# Fitting a nanobody to a bacterial HicB family protein

How can a binder cover exposed hydrophobic side chains while satisfying the acidic groups beside them? This site on a bacterial HicB family protein poses that problem, since nonpolar surfaces favor burial while carboxylates need water or a polar partner.

Target sequence: MANDQNHFEFTGLIFKDGNSFVSLCLEVDVASQGRTVREAKKMLAEAVSLYLETCFENGIPHLRPVPREEDPRVGQPESLVEHFPLKVDFKVHAFA

Starting nanobody: QLQLQESGPGLVKPSETLSLTCTVSGGSIIGRRSFWGWIRQPPGKGLEWIGHIFVIENTNYEPSLENRVTISVDTSKNQFSLKLSSVTAADTAVYYCARLLGVNFIRHRGQGTLVTVSS

Folding the sequences together gives this model.
Amino acid sequence: MANDQNHFEFTGLIFKDGNSFVSLCLEVDVASQGRTVREAKKMLAEAVSLYLETCFENGIPHLRPVPREEDPRVGQPESLVEHFPLKVDFKVHAFA
Amino acid sequence: QLQLQESGPGLVKPSETLSLTCTVSGGSIIGRRSFWGWIRQPPGKGLEWIGHIFVIENTNYEPSLENRVTISVDTSKNQFSLKLSSVTAADTAVYYCARLLGVNFIRHRGQGTLVTVSS
């Protein structure tokens, strides 16, 4: 069985969107949201962890980068609140 | 490549319900934890966000439309839809389905479909 040494570090972005915050993981094109920056980061980490578990369980390549032309840092840089390292830890179970 | 295509009647009578469908190809609505929604552009005006659904879990609607709008997803057909009830001439616009990042950022959109509200 795999242990908890599966550690991933991705690029997370936080954008202000009205009275809430939107979060995006660039390397896997997963988004989330929250009422605060902290919540948006937490919900993004949970969403990316679930995405990775699904990919590994089904043998699907997990990297699915946001194309440069769709990167909101290019399209709406004034909405960017934070650029941060998104650290995701999860257990991967080997399947035969 | 992800593509979105609107479909539905181009003419709707006043007081009836506008119903549009967006077909998504090149990627799964579920597999793209994203905001899927609708925007419109009335004649001579700018783009107006109508609403979106995050994956299939949370809907958000423009407050002035909230009591007339429903957005839903059909995962088996990889489609999402808009219903806007009790339409008037003010609802005449080009309607776009879109993959969004919240309210303020359009990541992808369809080519648009004109909906005219007229007797």
């Amino acid at each position: 069985m795999a242990n908890d040494q599966n550690h991933f570090e991705f690029t997370g972005l936080i954008f202000k969107d009205g009275n809430s915050f939107v979060s995006l993981c660039l390397e896997v094109d997963v988004a989330s949201q929250g009422r605060t920056v902290r919540e948006a980061k937490k919900m993004l980490a949970e969403a990316v962890s679930l995405y990775l578990e699904t990919c590994f369980e089904n043998g699907i390549p997990h990297l699915r980068p946001v194309p440069r032309e769709e990167d909101p840092r290019v399209g709406q840089p004034e909405s960017l609140v934070e650029h941060f390292p998104l650290k995701v830890d999860f257990k991967v179970h080997a399947f035969a | 490549q992800l593509q979105l295509q609107e479909s539905g009647p181009g003419l709707v009578k006043p007081s009836e319900t506008l119903s549009l469908t967006c077909t998504v190809s090149g990627g799964s609505i579920i597999g793209r934890r994203s905001f899927w929604g609708w925007i419109r552009q009335p004649p001579g005006k700018g783009l107006e966000w109508i609403g979106h659904i995050f994956v299939i879990e949370n809907t958000n609607y423009e407050p002035s439309l909230e009591n007339r709008v429903t957005i839903s997803v059909d995962t088996s057909k990889n489609q999402f839809s808009l219903k806007l009830s009790s339409v008037t001439a003010a609802d005449t616009a080009v309607y776009y389905c879109a993959r969004l990042l919240g309210v303020n950022f359009i990541r992808h959109r369809g080519q648009g479909t004109l909906v005219t509200v007229s007797s």

All structures and outcomes here are computed, so experiments could disagree. Numbering runs sequentially along each chain, with no antibody scheme. Every swap is made in the incumbent, the best binder so far, and judged against it.

## L101Y, N104T and R107K

In CDR3, L101 rests on target V22 and P72, N104 hydrogen-bonds to target D17 and Q76, and R107 forms salt bridges with target D29 and E70. Should this variant be a priority?

No, predicted binding falls. No reliable pose emerges to show which swap is responsible.

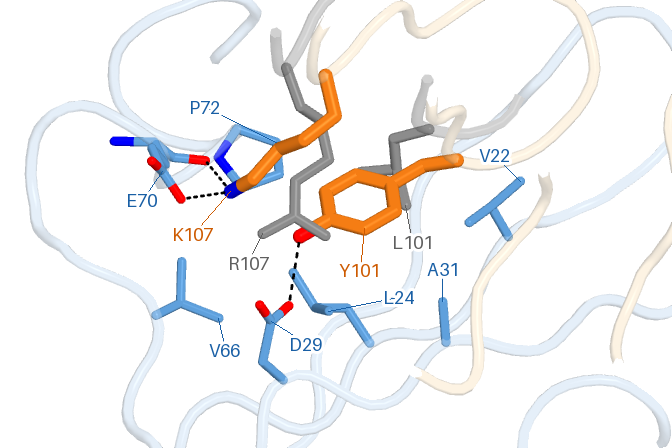
L101Y and R107K near target V22, D29, E70 and P72, with old side chains gray, new ones orange and target residues blue. The close-ups each come from a single predicted structure, whose polar contacts are dashed; the discussion ignores those that don't recur across predictions.

## F54Q, R99K and F105S

Binder F54 covers target A31 and S32, R99 pairs with target D29 and E70, and F105 lies against target P72 and Q76. Does this variant bind better or worse?

Worse, by prediction, and its placement is uncertain. Removing two aromatic rings may cost packing.

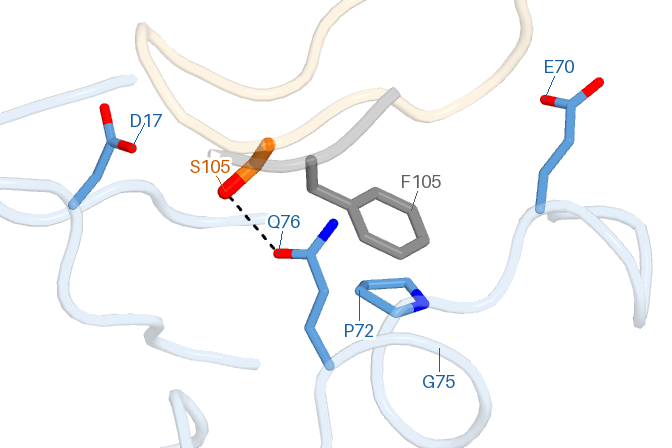
F105S beside target E70, P72, G75 and Q76.

## G31Y, N58Y and G102I

Binder G31 only grazes target R64, as N58 does target Q33, and G102 target D17 and V22. Are larger side chains tolerated?

Not this combination: computed affinity drops. The bound pose is unresolved, though added bulk or lost glycine flexibility could disturb the loops.

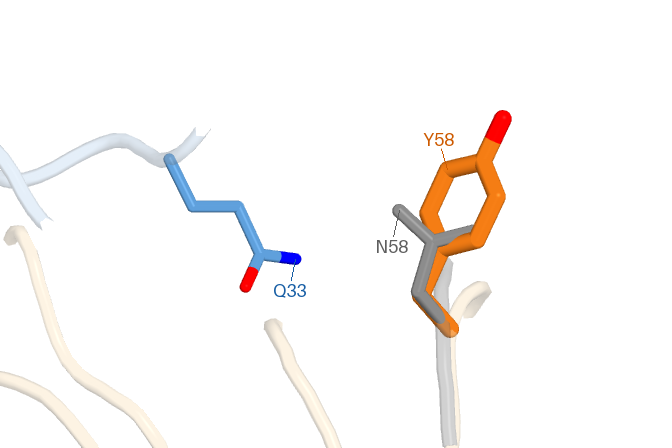
N58Y near target Q33, overlaid on the incumbent's pose.

## G102Y, F105P and R107G

Binder G102 skims target D17 and V22, F105 meets target P72 and Q76, and R107 pairs with target D29 and E70. What should these swaps do to binding?

They are expected to weaken it. No dependable pose results, but losing a ring and a positive charge while altering backbone flexibility plausibly unsettles CDR3.

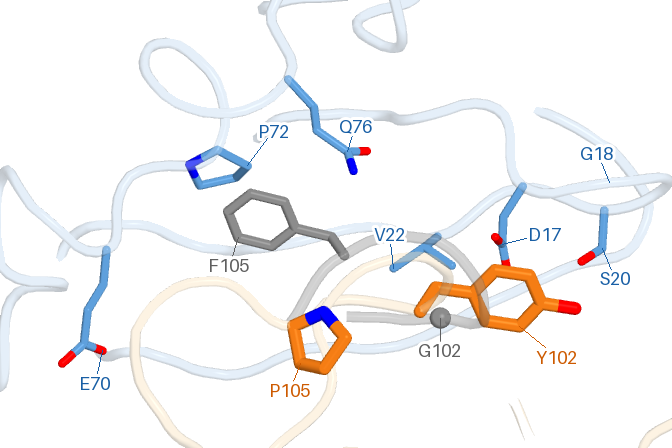
G102Y and F105P overlaid on the incumbent's pose, near target D17, V22, P72 and Q76.

## G102M

Binder G102 hardly reaches target D17 and V22. With methionine there, how well does the nanobody bind?

About as well as before, the prediction says. M102 packs against target F15, D17, V22 and Q76, but hydrogen bonds from binder N104 to target D17 and binder H108 to target E70 disappear, perhaps cancelling the gain. Glycine stays.

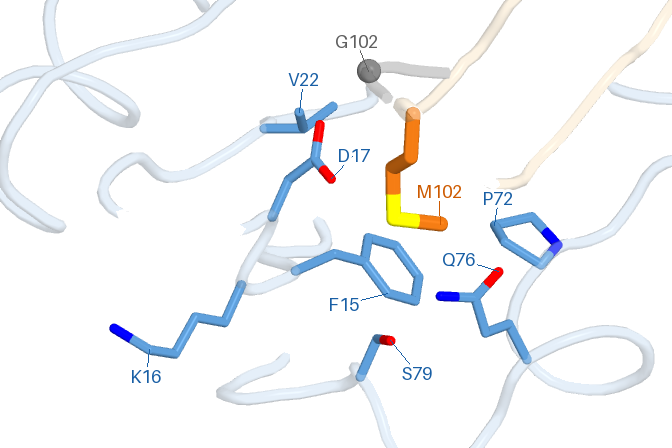
G102M among target F15, D17, V22 and Q76.

## G31K, F105M and R107H

Binder G31 brushes target R64, F105 covers target P72 and Q76, and R107 bridges to target D29 and E70. Might this variant bind more poorly?

Yes, poorer binding is expected. Its pose is unclear, though mostly neutral histidine may be a poor substitute for arginine beside acids.

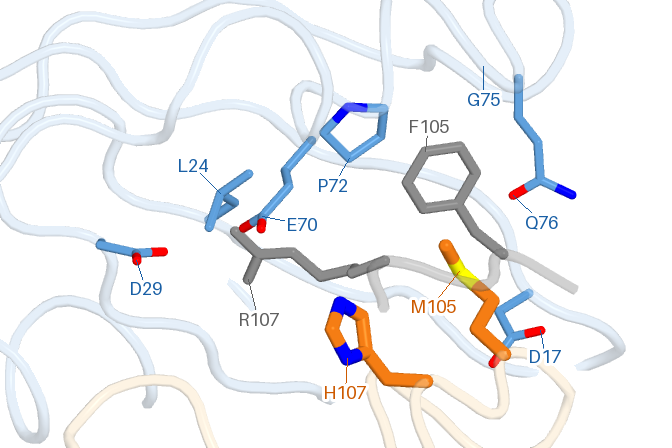
F105M and R107H near target D29, E70, P72 and Q76.

## R33S, F54E and G102S

Binder R33 touches target V30 and A47 and pairs backbones with target A31. Binder F54 covers target A31 and S32, while G102 grazes target D17 and V22. Is this variant worth prioritizing?

No, modelled binding declines, with no trustworthy pose. Reduced packing along the target's strand, or extra negative charge near an acidic site, could contribute.

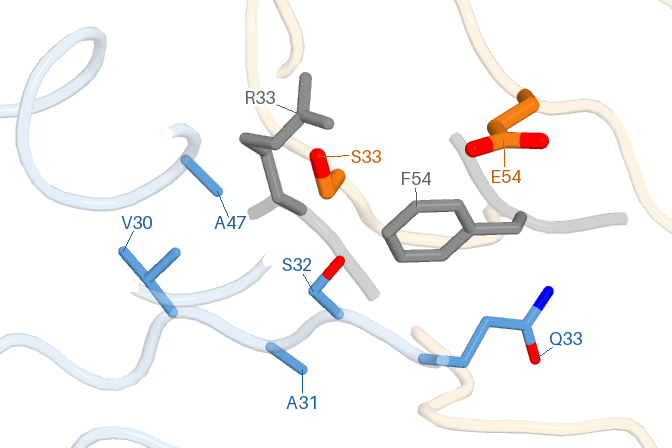
R33S and F54E beside target V30, A31, S32 and A47.

## G31L, L100M and N104R

Binder G31 skims target R64, L100 has no lasting contact, and N104 hydrogen-bonds to target D17 and Q76. Is binding better or worse afterward?

Neither: it is predicted to be about equal, so the incumbent stays. L31 reaches target Y51 and T54, M100 remains unengaged, and R104 trades the old bonds for one to target S79. Gains and losses may balance.

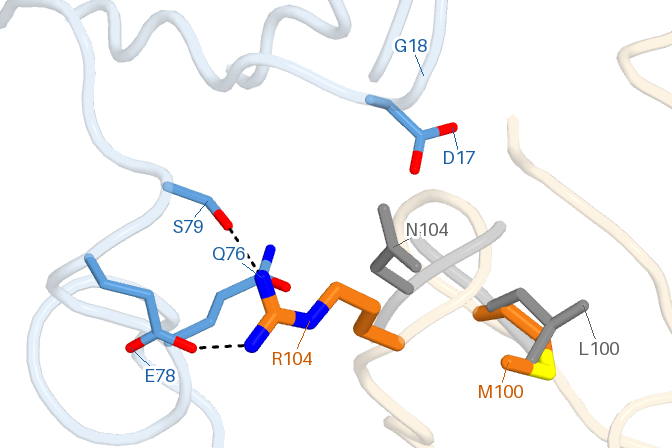
N104R and L100M, with target D17, Q76 and S79.

## F35W, R99N and N104R

Binder F35 sits on target V22 and Q33, R99 pairs with target D29 and E70, and N104 bonds to target D17 and Q76. Are these swaps tolerated?

Yes, computed affinity is about unchanged, though none is kept. W35 lies along target A31, S32 and Q33, R104 retains a backbone bond to target Q76, and N99 loses the salt bridges. Those bridges seem dispensable in this combination.

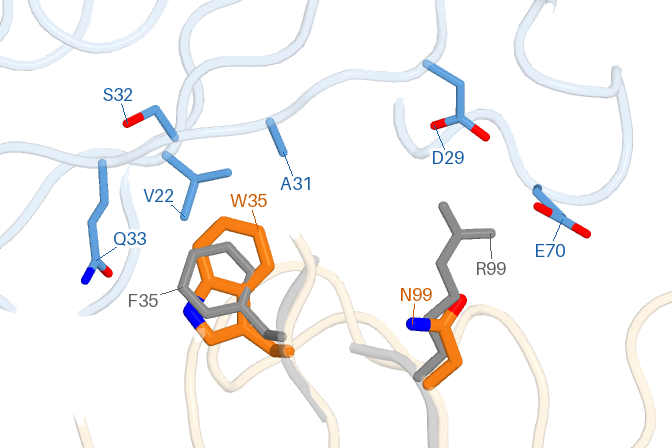
F35W and R99N near target V22, D29, Q33 and E70.

## V103K

In CDR3, V103 presses against target D17 and makes a backbone hydrogen bond to it. What would lysine do to binding?

It is predicted to strengthen it greatly, and this variant becomes the incumbent. K103 keeps the backbone bond but shows no salt bridge, so contacts alone do not explain the gain. A polar, positive side chain may suit the acidic surroundings better than valine.

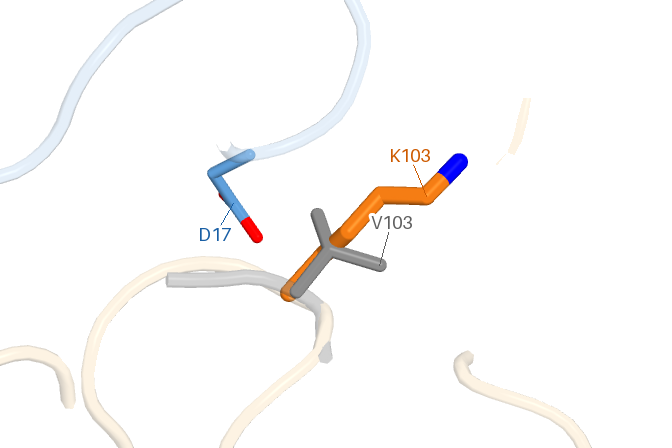
V103K beside target D17.

## L101Y, N104Q and H108Y

Binder L101 now touches target F15, V22 and P72, N104 bonds to target D17 and Q76, and H108 to target E70. How well does this variant bind?

Less well, by prediction. Y101 contacts target L24 and P72 but leaves F15 and V22, Q104 keeps only the backbone bonds, and Y108 still bonds to target E70. Tyrosine may fit leucine's niche poorly, though that swap is not isolated.

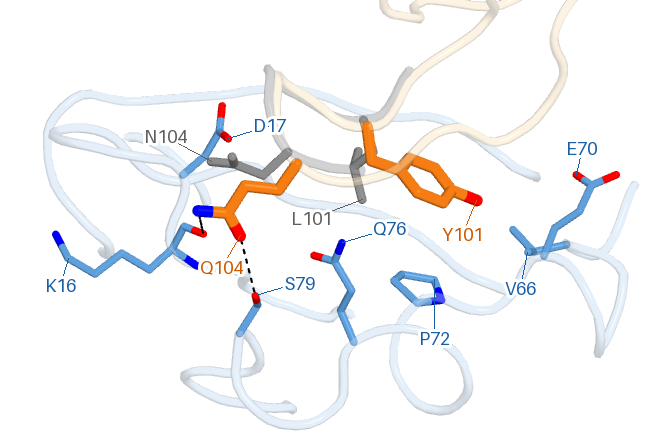
L101Y and N104Q near target D17, P72 and Q76.

## R33Y, F54L and K103S

Binder R33 touches target A47 and pairs backbones with target A31, F54 spans target A31 to Q33, and K103 has its backbone bond to target D17. Might binding suffer?

No, it is expected to improve, and all three swaps carry forward. Y33 keeps the backbone pairing and packs against target V30 and Y51, L54 covers target S32 and Q33, and S103 adds a hydrogen bond to target D17.

Binder E57 also gains a bond to target S32, and binder N58 and N60 to target Q33. Together these may outweigh the loss of binder R32's salt bridge to target D29 and binder N104's backbone bond to target D17.

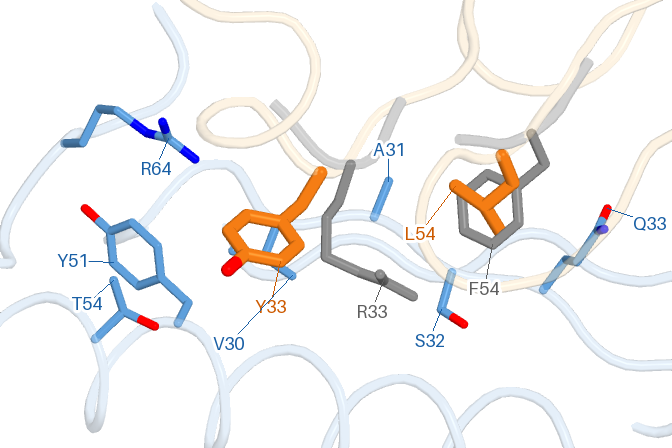
R33Y and F54L along target V30, S32, Q33 and Y51.

## F35R

In CDR1, F35 nestles against target V22, A31 and Q33. Should arginine here be a priority?

No, predicted binding falls sharply, and no convincing pose remains. This lone swap probably replaces useful hydrophobic packing with a charge that is costly to bury.

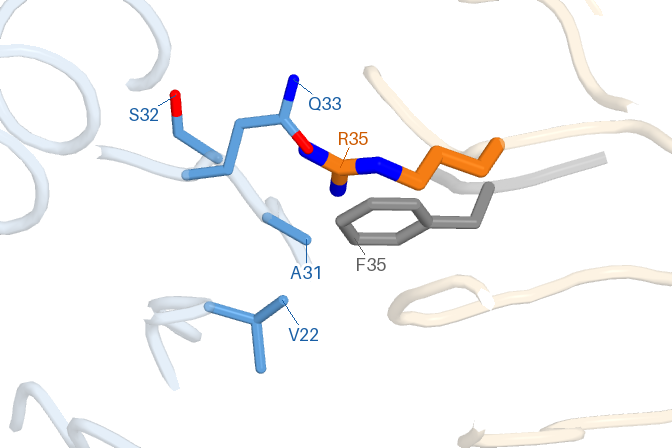
F35R beside target V22, A31, S32 and Q33.

## G31L, V55N and S103T

Binder G31 now makes a backbone bond to target R64, V55 has no steady partner, and S103 bonds to target D17. Is this variant better or worse?

Better in predicted binding, making it the incumbent. L31 keeps the backbone bond, N55 just brushes target A31 and S32, and T103 adds packing to its bonds with target D17. Threonine's methyl group may help, but binder E57, N58 and N104 lose hydrogen bonds, and no single swap can be credited.

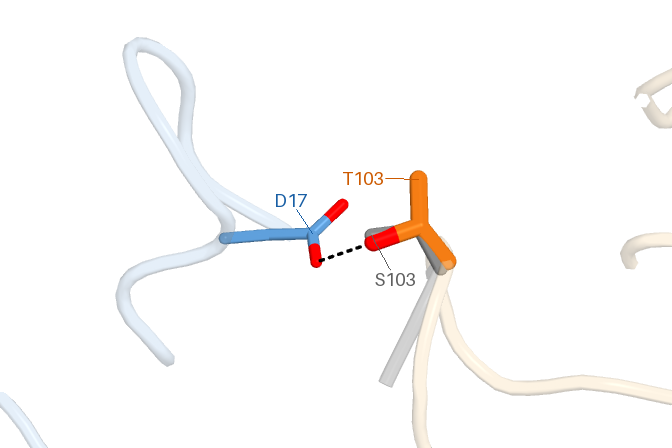
S103T beside target D17.

## F35N, L101V and G102M

Binder F35 covers target V22, A31 and Q33, L101 meets target V22, L24 and P72, and G102 skims target D17 and V22. Does affinity survive these swaps?

No, the computed loss is large. N35 merely grazes target Q33 and V101 retains only target P72, although M102 packs broadly. Shrinking the side chains at 35 and 101 is the likely cause, since G102M alone is about neutral in the starting design.

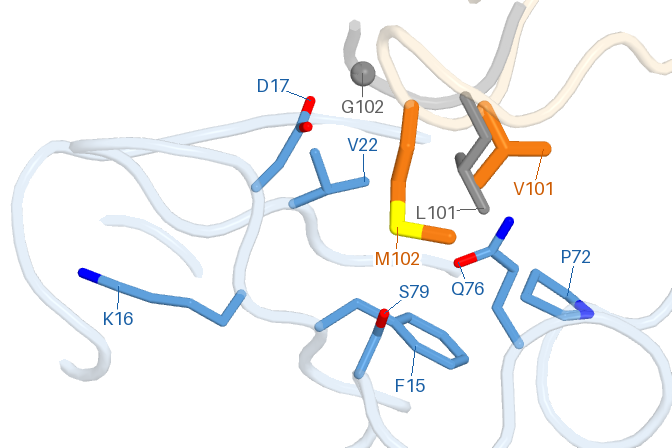
G102M and L101V among target F15, D17, V22 and P72.

## H52E, T103K and H108S

Binder H52 brushes target Q33, T103 bonds and packs with target D17, and H108 bonds to target E70. What should happen to binding?

Little change is expected, and the incumbent stays. E52 sits near like-charged target D17, K103 keeps only the backbone bond, and S108 disengages. Renewed contacts from binder R32 to target R64 and binder N104 to target D17 may compensate.

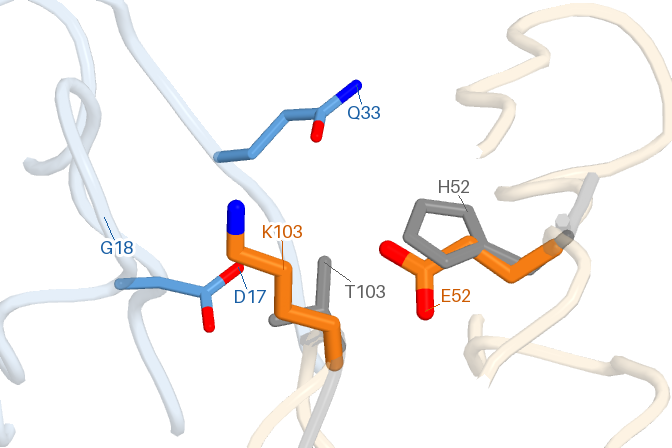
T103K and H52E near target D17, G18 and Q33.

## I30S, Y33R and I56F

Binder I30 and I56 lack steady contacts, while Y33 lies on target V30, L50 and Y51 and pairs backbones with target A31. How well does this variant bind?

About as well as the incumbent, by prediction, so it is not adopted. S30 and F56 stay unengaged. R33 preserves the backbone pairing and touches target V30, A47 and L50, suggesting that its long stem can stand in for a ring.

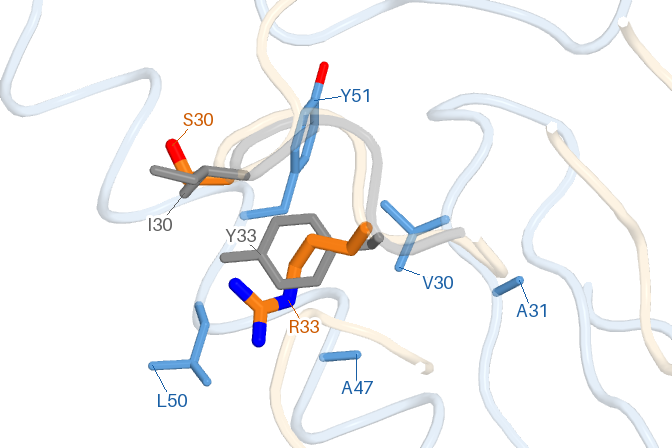
Y33R and I30S, with target V30, A47, L50 and Y51.

## What does this target want from a binder?

The best design carries G31L, R33Y, F54L, V55N and V103T relative to the start. It is predicted to bind far better, with a confidently modelled interface.

Its sequence: QLQLQESGPGLVKPSETLSLTCTVSGGSIILRYSFWGWIRQPPGKGLEWIGHILNIENTNYEPSLENRVTISVDTSKNQFSLKLSSVTAADTAVYYCARLLGTNFIRHRGQGTLVTVSS

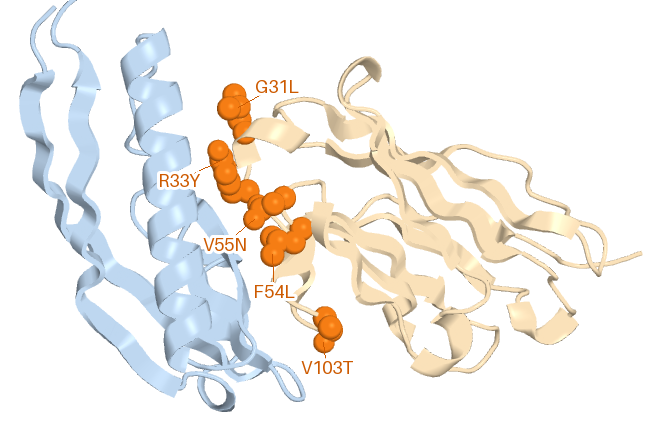
The final complex, with the target pale blue, the binder pale orange and side chains that differ from the start as orange spheres.

The predictions favor a hydrophobic center: an aromatic ring at binder position 35 over target V22, A31 and Q33, and leucine at 101 against target V22, L24 and P72. Alongside, tyrosine or arginine at 33 packs while pairing backbones with target A31, and leucine or phenylalanine at 54 covers target S32 and Q33.

Near the acids, they favor polar partners: lysine, serine or threonine at binder 103, facing target D17. Binder R99 and R107 pair with target D29 and E70, though R99 looks replaceable in one combination. R107 and F105 seem worth keeping, since every variant replacing them fares worse, albeit always alongside other swaps.

Above all, the predictions argue against arginine at binder 35. More tentatively, they disfavor a small polar residue there, tyrosine or valine at 101, and glutamine or glutamate at 54.